Side-chain substitutions in a minibinder against Holliday junction resolvase

A phenylalanine on a loop of Holliday junction resolvase stands out as the aromatic residue in a site otherwise made of charged and aliphatic side chains. The target is an enzyme that cuts four-way DNA junctions, and the binder is a 76-residue miniprotein with two helices.

Target sequence: MHQQTGASSMTHDHLVTRAERFLKNMGCGVVFSDRFKAATHNGEQPDAIGWRDSVSLLIECKASRADFLADKKKRFRIDAEKGMGEWRFYMCPPGLIKPEELPFGWGLLYCHPKKVERVHGIPTNTQIWSGRPFEVANKRCELQLMYSALRRMEIRGHLKEIYDGIPVKESA

Starting design: MEYNLRPPGKSKEEIIKRIFSILKFLVKDIEFSYEELKKEYKSGNKKKAIKFASFIIFSIEMIKELLKVLEELLEE

Folding the sequences together gives this model.
Amino acid sequence: MHQQTGASSMTHDHLVTRAERFLKNMGCGVVFSDRFKAATHNGEQPDAIGWRDSVSLLIECKASRADFLADKKKRFRIDAEKGMGEWRFYMCPPGLIKPEELPFGWGLLYCHPKKVERVHGIPTNTQIWSGRPFEVANKRCELQLMYSALRRMEIRGHLKEIYDGIPVKESA
Amino acid sequence: MEYNLRPPGKSKEEIIKRIFSILKFLVKDIEFSYEELKKEYKSGNKKKAIKFASFIIFSIEMIKELLKVLEELLEE
Repeated sequence: MHQQTGASSMTHDHLVTRAERFLKNMGCGVVFSDRFKAATHNGEQPDAIGWRDSVSLLIECKASRADFLADKKKRFRIDAEKGMGEWRFYMCPPGLIKPEELPFGWGLLYCHPKKVERVHGIPTNTQIWSGRPFEVANKRCELQLMYSALRRMEIRGHLKEIYDGIPVKESA
Repeated sequence: MEYNLRPPGKSKEEIIKRIFSILKFLVKDIEFSYEELKKEYKSGNKKKAIKFASFIIFSIEMIKELLKVLEELLEE
């Protein structure tokens, strides 16, 4: 009985959708969700990761207590320098994870039906640049994610569009 | 683990207080995992039982490392 039942129960996929939106609202110009699958050297597949310029923000979505326990065992959580994200947040249903149990540096978001509550360790706009808790983040793996995305655009014939300028919006 | 136990700008006393808080929740995680282990074993779900046993093992290892760090801090 680790999952709330009812019309408003939070699935992992729902949390990921909310995490993507949250990162975009934080000003990330590029955001990937776990629907984008790519191989990385550390085996990490972020639920959501975004970038504001070179600064990375990662959200891990936990729908159950067992999922949170499993996450703590992962190699790139045990050795924080092997993990992605200069900013790292858990997102979960309200109360699933308590602020008092967070590993140092991790923030916490509660996903309510209509809003995301900033519970702990969420930066202000100015703090993003100077307050990064994980200054030694795995930029090689972050580059691998970005490379894989650009590689797929190249294979599908779309990478060349970066040379064509920004399309003019057509009026009806 | 040790990387996350010495964040910049935190005093020794703040680190110790955080260690006690983390230890408290690790004990709760062991309790939760033990109850799930019993339930899954009784139900014949061996793979899930092994999974919860592994959570207990990992939590014990984390407690051990945290206690060693705490001991070092207290001796300073």

All structures and changes in binding described here come from computational prediction, not from laboratory measurement.

At the start, the target's loop phenylalanine, Phe104, lies against binder Pro7 and Arg18. Further along the binder's first helix, Phe25 meets target Lys98, Glu100 and Glu101, while Asp29 forms salt bridges with target Arg65 and Lys72. The second helix covers the target from Ala66 to Ile78. Each round modifies the working design, meaning the best so far, and is compared with it.

Round one puts leucine in place of Phe55 and glutamine in place of Phe58 on the binder's second helix. Phe55 rests on target Ala66, Leu69, Ala70 and Lys73, and Phe58 on target Lys72, Lys73 and Ile78. The variant ranks worse and cannot be placed reliably on the target. The rings probably supply broad nonpolar cover, though the loss cannot be assigned to either substitution.

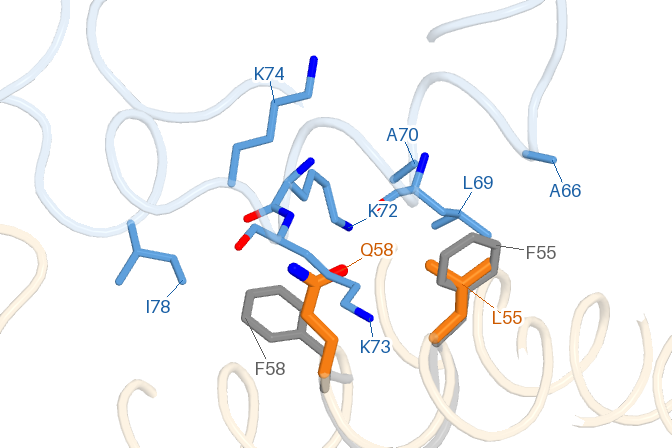
Leucine and glutamine in place of Phe55 and Phe58 near target Leu69, Lys73 and Ile78, with old side chains gray, new ones orange and target residues blue. In every panel, a dashed line is a polar contact in that particular model; the text follows the consensus of the predictions, so the two can differ.

Round two tries histidine in place of Arg18, a first-helix residue that lies against target Phe104 and hydrogen bonds to the backbone of target Leu102. Predicted affinity decreases, and the binding geometry is uncertain. In this setting, the shorter side chain may have more trouble reaching the loop.

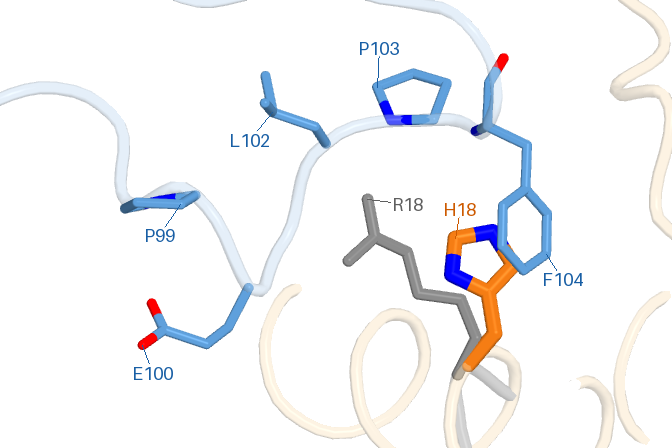
Histidine in place of Arg18, beside target Leu102 and Phe104.

In round three, leucine goes in place of Ile22 on the first helix, where isoleucine only grazes target Glu100 and Leu102. The result is a predicted loss, with no dependable model of the complex. Such faint contacts do not explain it.

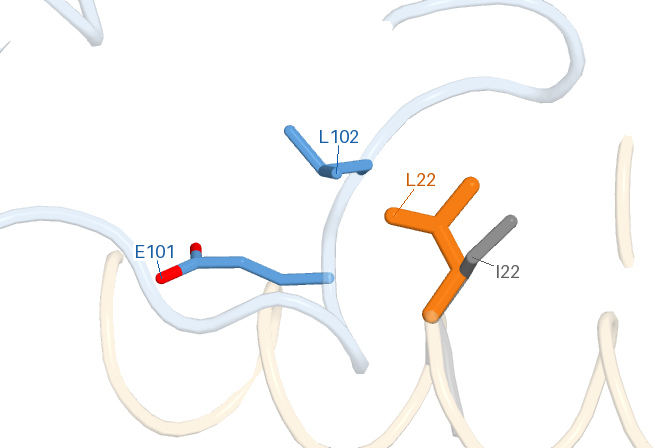
Leucine in place of Ile22, with target Glu101 and Leu102.

Round four combines tyrosine in place of Lys39 with phenylalanine in place of Ser54. Lys39, on the first helix, has no lasting contact with the target, while Ser54, on the second, hydrogen bonds to target Lys73. Computed binding goes down, and the binder's placement is unclear. Phenylalanine cannot make serine's hydrogen bond and may crowd the lysine, but the tyrosine could also contribute.

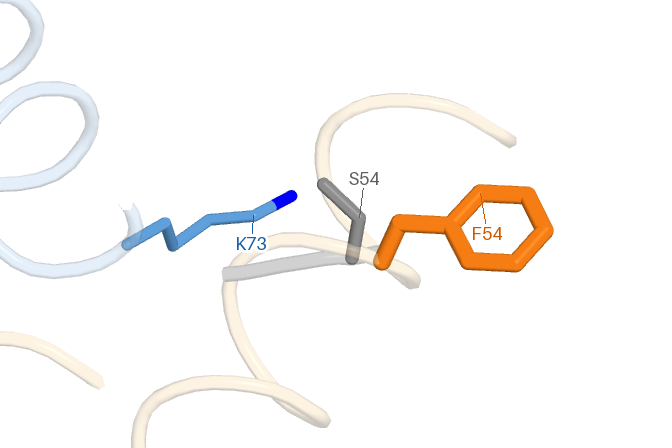
Phenylalanine in place of Ser54, next to target Lys73.

Round five has phenylalanine in place of Tyr3 and glutamate in place of Phe58. Tyr3, in the binder's opening loop, has no regular partner, whereas Phe58 covers target Lys72, Lys73 and Ile78. This is a poorer predicted binder, without a trustworthy pose. Glutamate might seem suited to lysines, but their long hydrocarbon stems may prefer a ring. The paired substitution leaves that reading tentative.

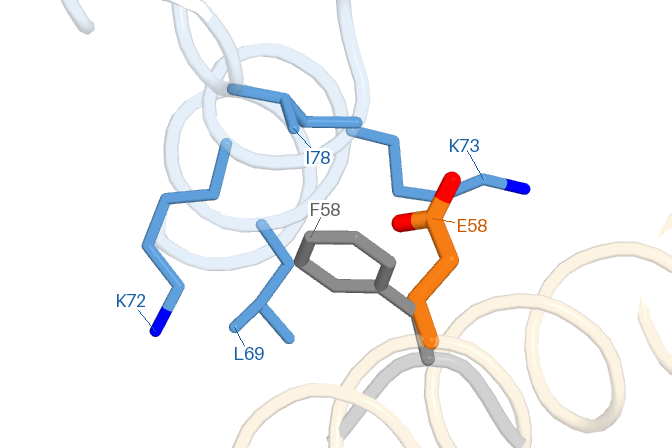
Glutamate in place of Phe58, among target Lys72, Lys73 and Ile78.

Round six places tyrosine at the position of Phe52, a second-helix residue that just brushes target Ala66. It ranks worse, and no clear arrangement emerges. The added hydroxyl may be awkward to accommodate, though the contacts offer little evidence.

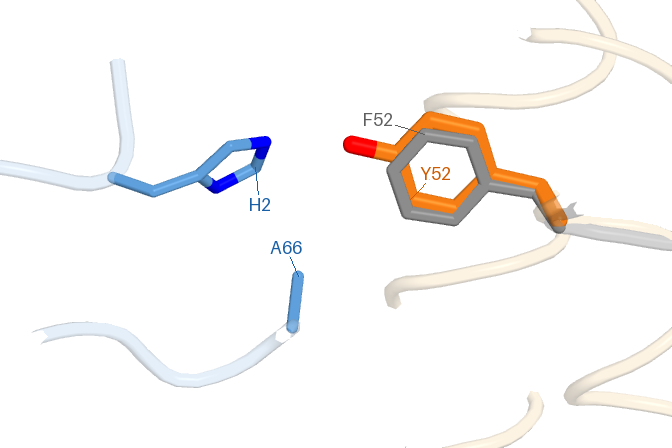
Tyrosine in place of Phe52, with target His2 and Ala66.

Round seven tests tyrosine in place of Phe58, the ring over target Lys72, Lys73 and Ile78. Predicted affinity decreases, and the new contacts cannot be read with confidence. Here position 58 changes alone. Glutamine, glutamate and tyrosine all add polarity and all appear in poorer variants, which suggests a preference for a nonpolar side chain.

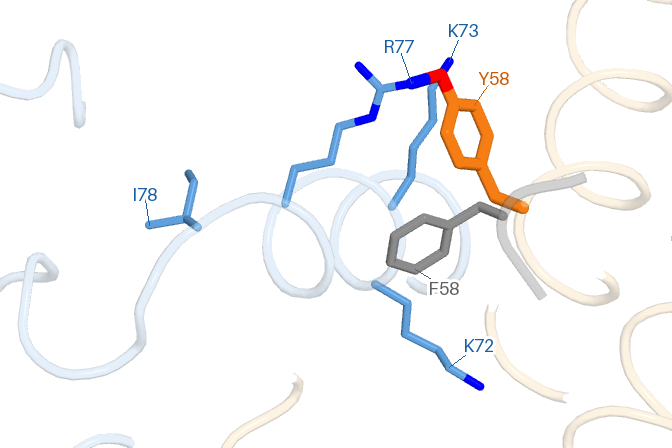
Tyrosine in place of Phe58, near target Lys72, Lys73, Arg77 and Ile78.

Round eight introduces aspartate in place of Asn4 and glutamate in place of Met62. Asn4, in the opening loop, lightly touches target Phe104, and Met62, on the second helix, leans on target Lys72. The pair gives a predicted loss and no settled pose. Either new charge could be costly beside nonpolar surface. The starting sequence remains the working design.

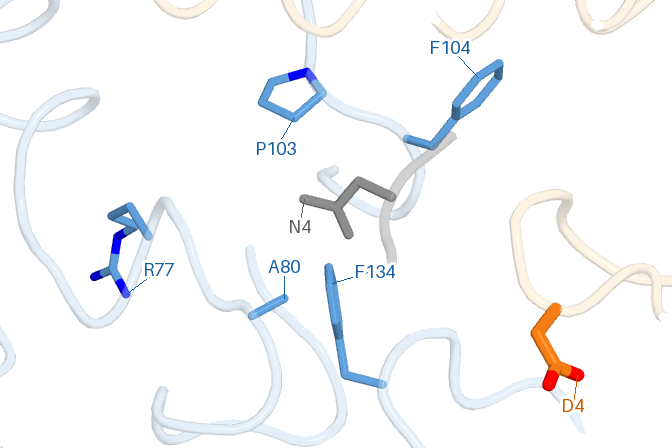
Aspartate in place of Asn4, near target Arg77, Pro103 and Phe104.

Round nine pairs histidine in place of Arg18 with asparagine in place of Ser21, both on the first helix. Arg18 contacts target Leu102 and Phe104, and Ser21 hydrogen bonds to the backbone of target Glu100. Computed binding goes up, and both substitutions are carried forward. His18 keeps the backbone hydrogen bond and the contact with Phe104, while Asn21 rests against Glu100 without serine's hydrogen bond. Since histidine alone ranks worse, asparagine makes the difference in this background, perhaps by fitting the loop more closely. Whether it would help alongside arginine is untested.

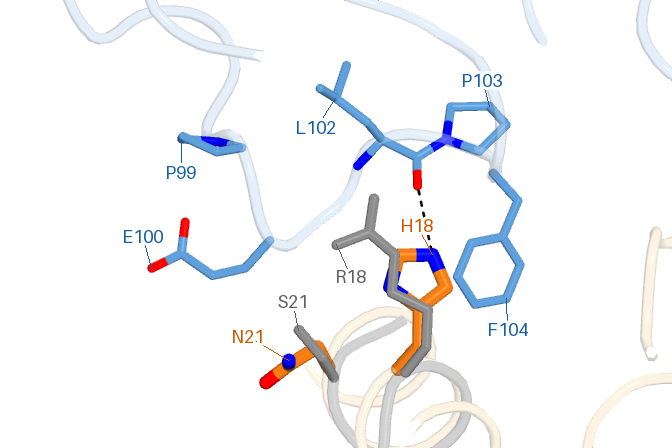
Histidine and asparagine in place of Arg18 and Ser21, along target Glu100, Leu102 and Phe104.

Round ten puts lysine in place of Asn21, which sits against target Glu100. The variant is a poorer predicted binder whose position on the target is in doubt. An opposite charge is evidently not enough, possibly because lysine is too long and flexible for this spot.

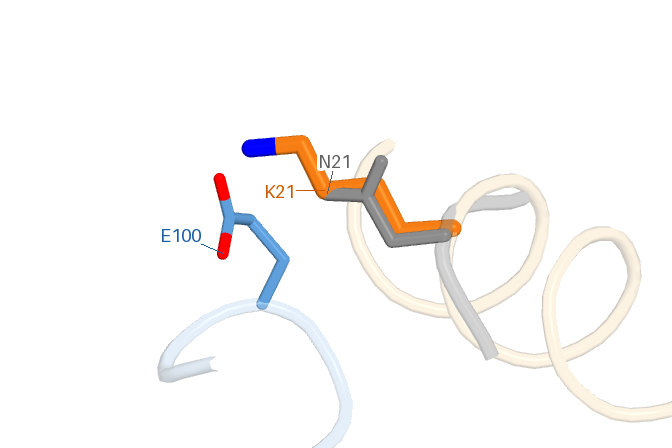
Lysine in place of Asn21, beside target Glu100.

In round eleven, arginine goes in place of Glu2, an opening-loop residue close to the similarly charged target Asp79. Predicted affinity increases, and Arg2 joins the working design. It lies against target Ile78, so the benefit plausibly comes from relieving repulsion and adding some packing.

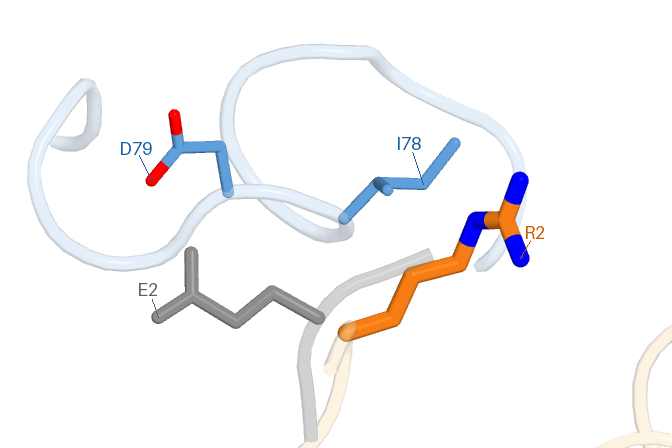
Arginine in place of Glu2, with target Ile78 and Asp79.

Round twelve uses aspartate in place of both Phe32 and Ser54. Phe32, on the first helix, covers target Arg65 and Leu69, and Ser54 hydrogen bonds to target Lys73. The predicted loss is large, and no reliable complex is obtained. Although both aspartates would face basic residues, trading a ring for a charge beside Leu69 probably sacrifices useful packing. The share due to each substitution is unknown.

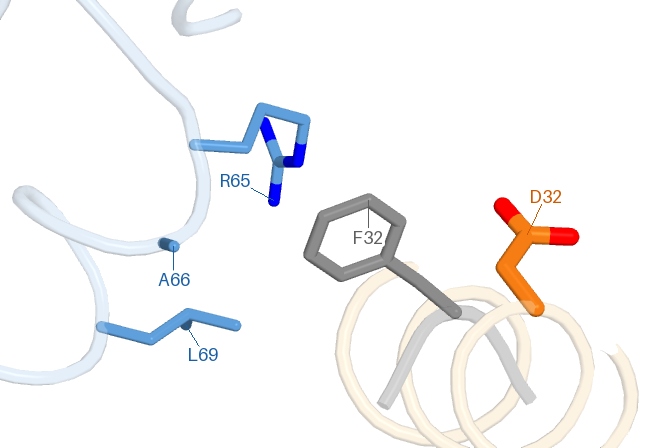
Aspartate in place of Phe32, near target Arg65, Ala66 and Leu69.

Round thirteen brings threonine in place of Tyr3 and histidine in place of Asn21. In the working design, Tyr3 now touches target Pro103, and Asn21 meets target Glu100. The variant ranks worse. Thr3 has no persistent contact, while His21 still reaches Glu100. Losing the tyrosine's packing is a plausible cause, but histidine may also fit less well.

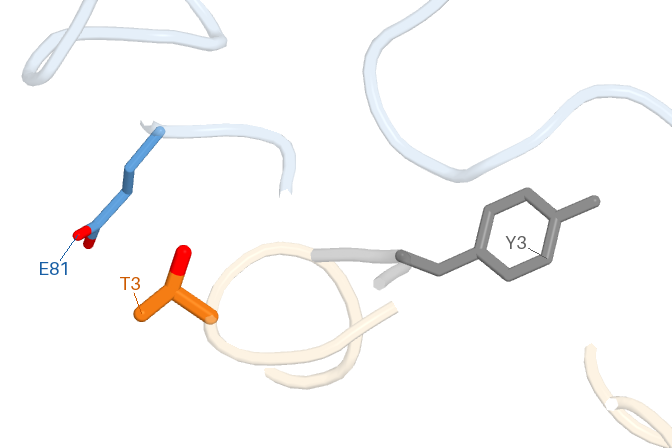
Threonine in place of Tyr3, with target Glu81.

Round fourteen tries serine in place of Leu26, a first-helix residue in marginal contact with target Lys72. Computed binding goes up sharply, and the substitution is kept. Ser26 itself has no stable target partner, but binder Ile22 now settles against target Glu101. Removing bulk may let the helix seat better, although the contacts only partly explain so large a change.

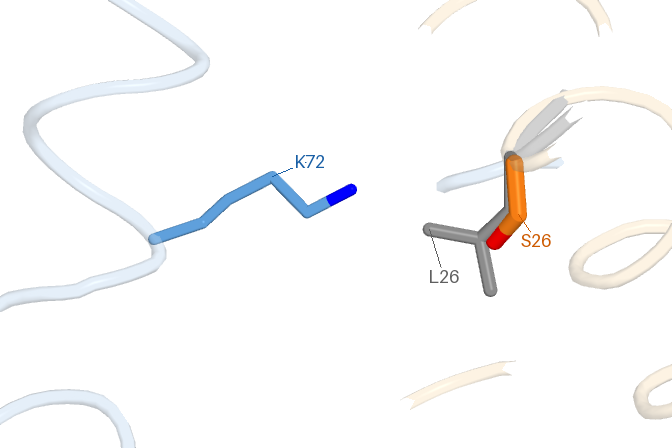
Serine in place of Leu26, near target Lys72.

Round fifteen sets phenylalanine in place of Lys28, which lies on the first helix and touches target Met1. This brings a predicted gain, and Phe28 enters the working design. Its ring rests on target Arg65, and binder Tyr3 picks up a contact with target Ile78. An aromatic face suits arginine's flat guanidinium group and hydrocarbon stem, and removing a nearby positive charge may help too.

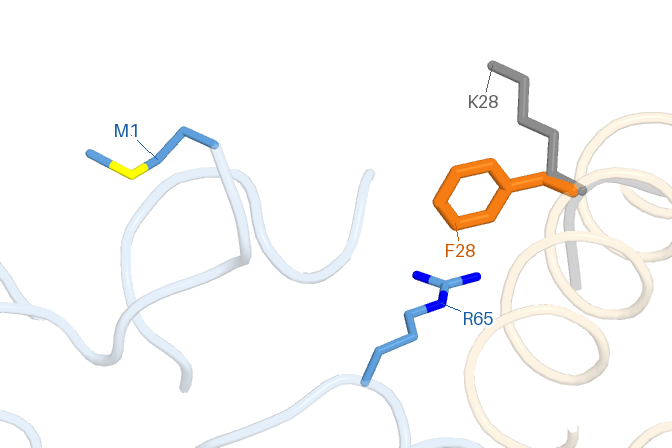
Phenylalanine in place of Lys28, with target Met1 and Arg65.

Round sixteen puts histidine in place of Phe25 and asparagine in place of Glu36, both on the first helix. Phe25 now lies across target Lys98 and Glu101, while Glu36 makes no consistent contact. Predicted affinity decreases, so neither is kept. His25 retains the ring's partners and adds packing and a hydrogen bond with target Glu100, while Asn36 remains unengaged. Binder His18 also regains its hydrogen bond to the target Leu102 backbone, which the working design has lost by this point. The extra polar contacts may not repay the cost of shedding water, though an effect of Asn36 cannot be excluded.

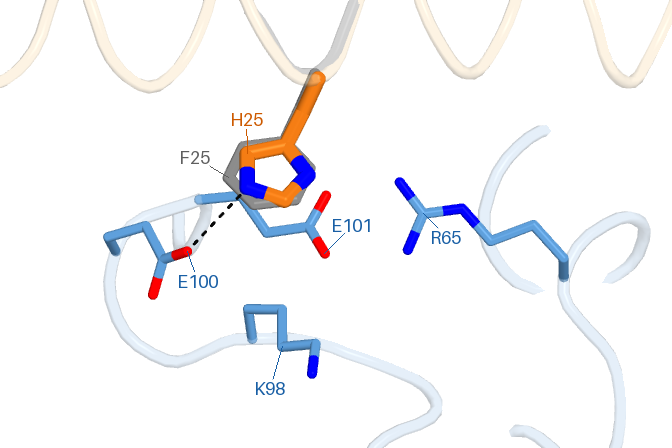
Histidine in place of Phe25, among target Lys98, Glu100 and Glu101.

The best design overall is that of round fifteen, carrying Arg2, His18, Asn21, Ser26 and Phe28. It ranks far better than the start, and its interface is predicted with confidence.

Final sequence: MRYNLRPPGKSKEEIIKHIFNILKFSVFDIEFSYEELKKEYKSGNKKKAIKFASFIIFSIEMIKELLKVLEELLEE

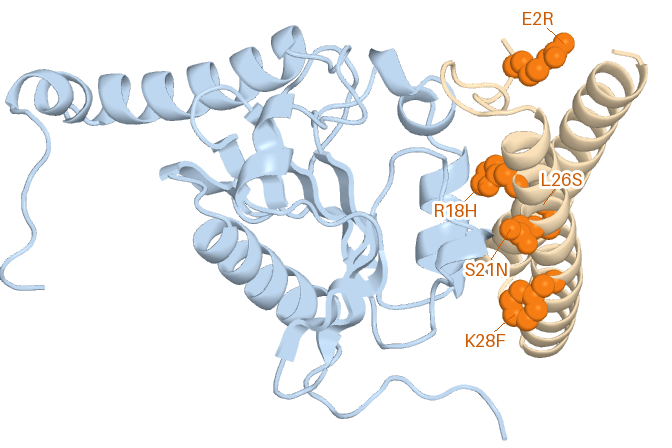
The final complex, with the target pale blue, the binder pale orange and side chains that differ from the start as orange spheres.

For this target, the predictions favor aromatic rings laid over nonpolar patches and the stems of charged residues. On the binder's first helix, Phe25 covers target Lys98 and Glu101, Phe28 meets target Arg65, and Phe32 spans target Arg65 and Leu69. On the second, Phe52, Phe55 and Phe58 cover the target helix from Ala66 to Lys73. Among these rings sit the binder's polar anchors: Asp29, paired with target Arg65 and Lys72, and Ser54, hydrogen bonded to target Lys73.

Around that core, binder Pro7, Lys10 and His18 gather at target Phe104, and binder Tyr3 reaches target Ile78. The predictions prefer asparagine at binder position 21 alongside His18, isoleucine at 22, a small side chain at 26, and arginine over glutamate at 2, even though Arg2 is not among the final contacts. They disfavor lysine at 21, an added hydroxyl at 52 or 58, and variants that exchange interface phenylalanines for polar or acidic residues, even where a nearby target charge seems to invite one.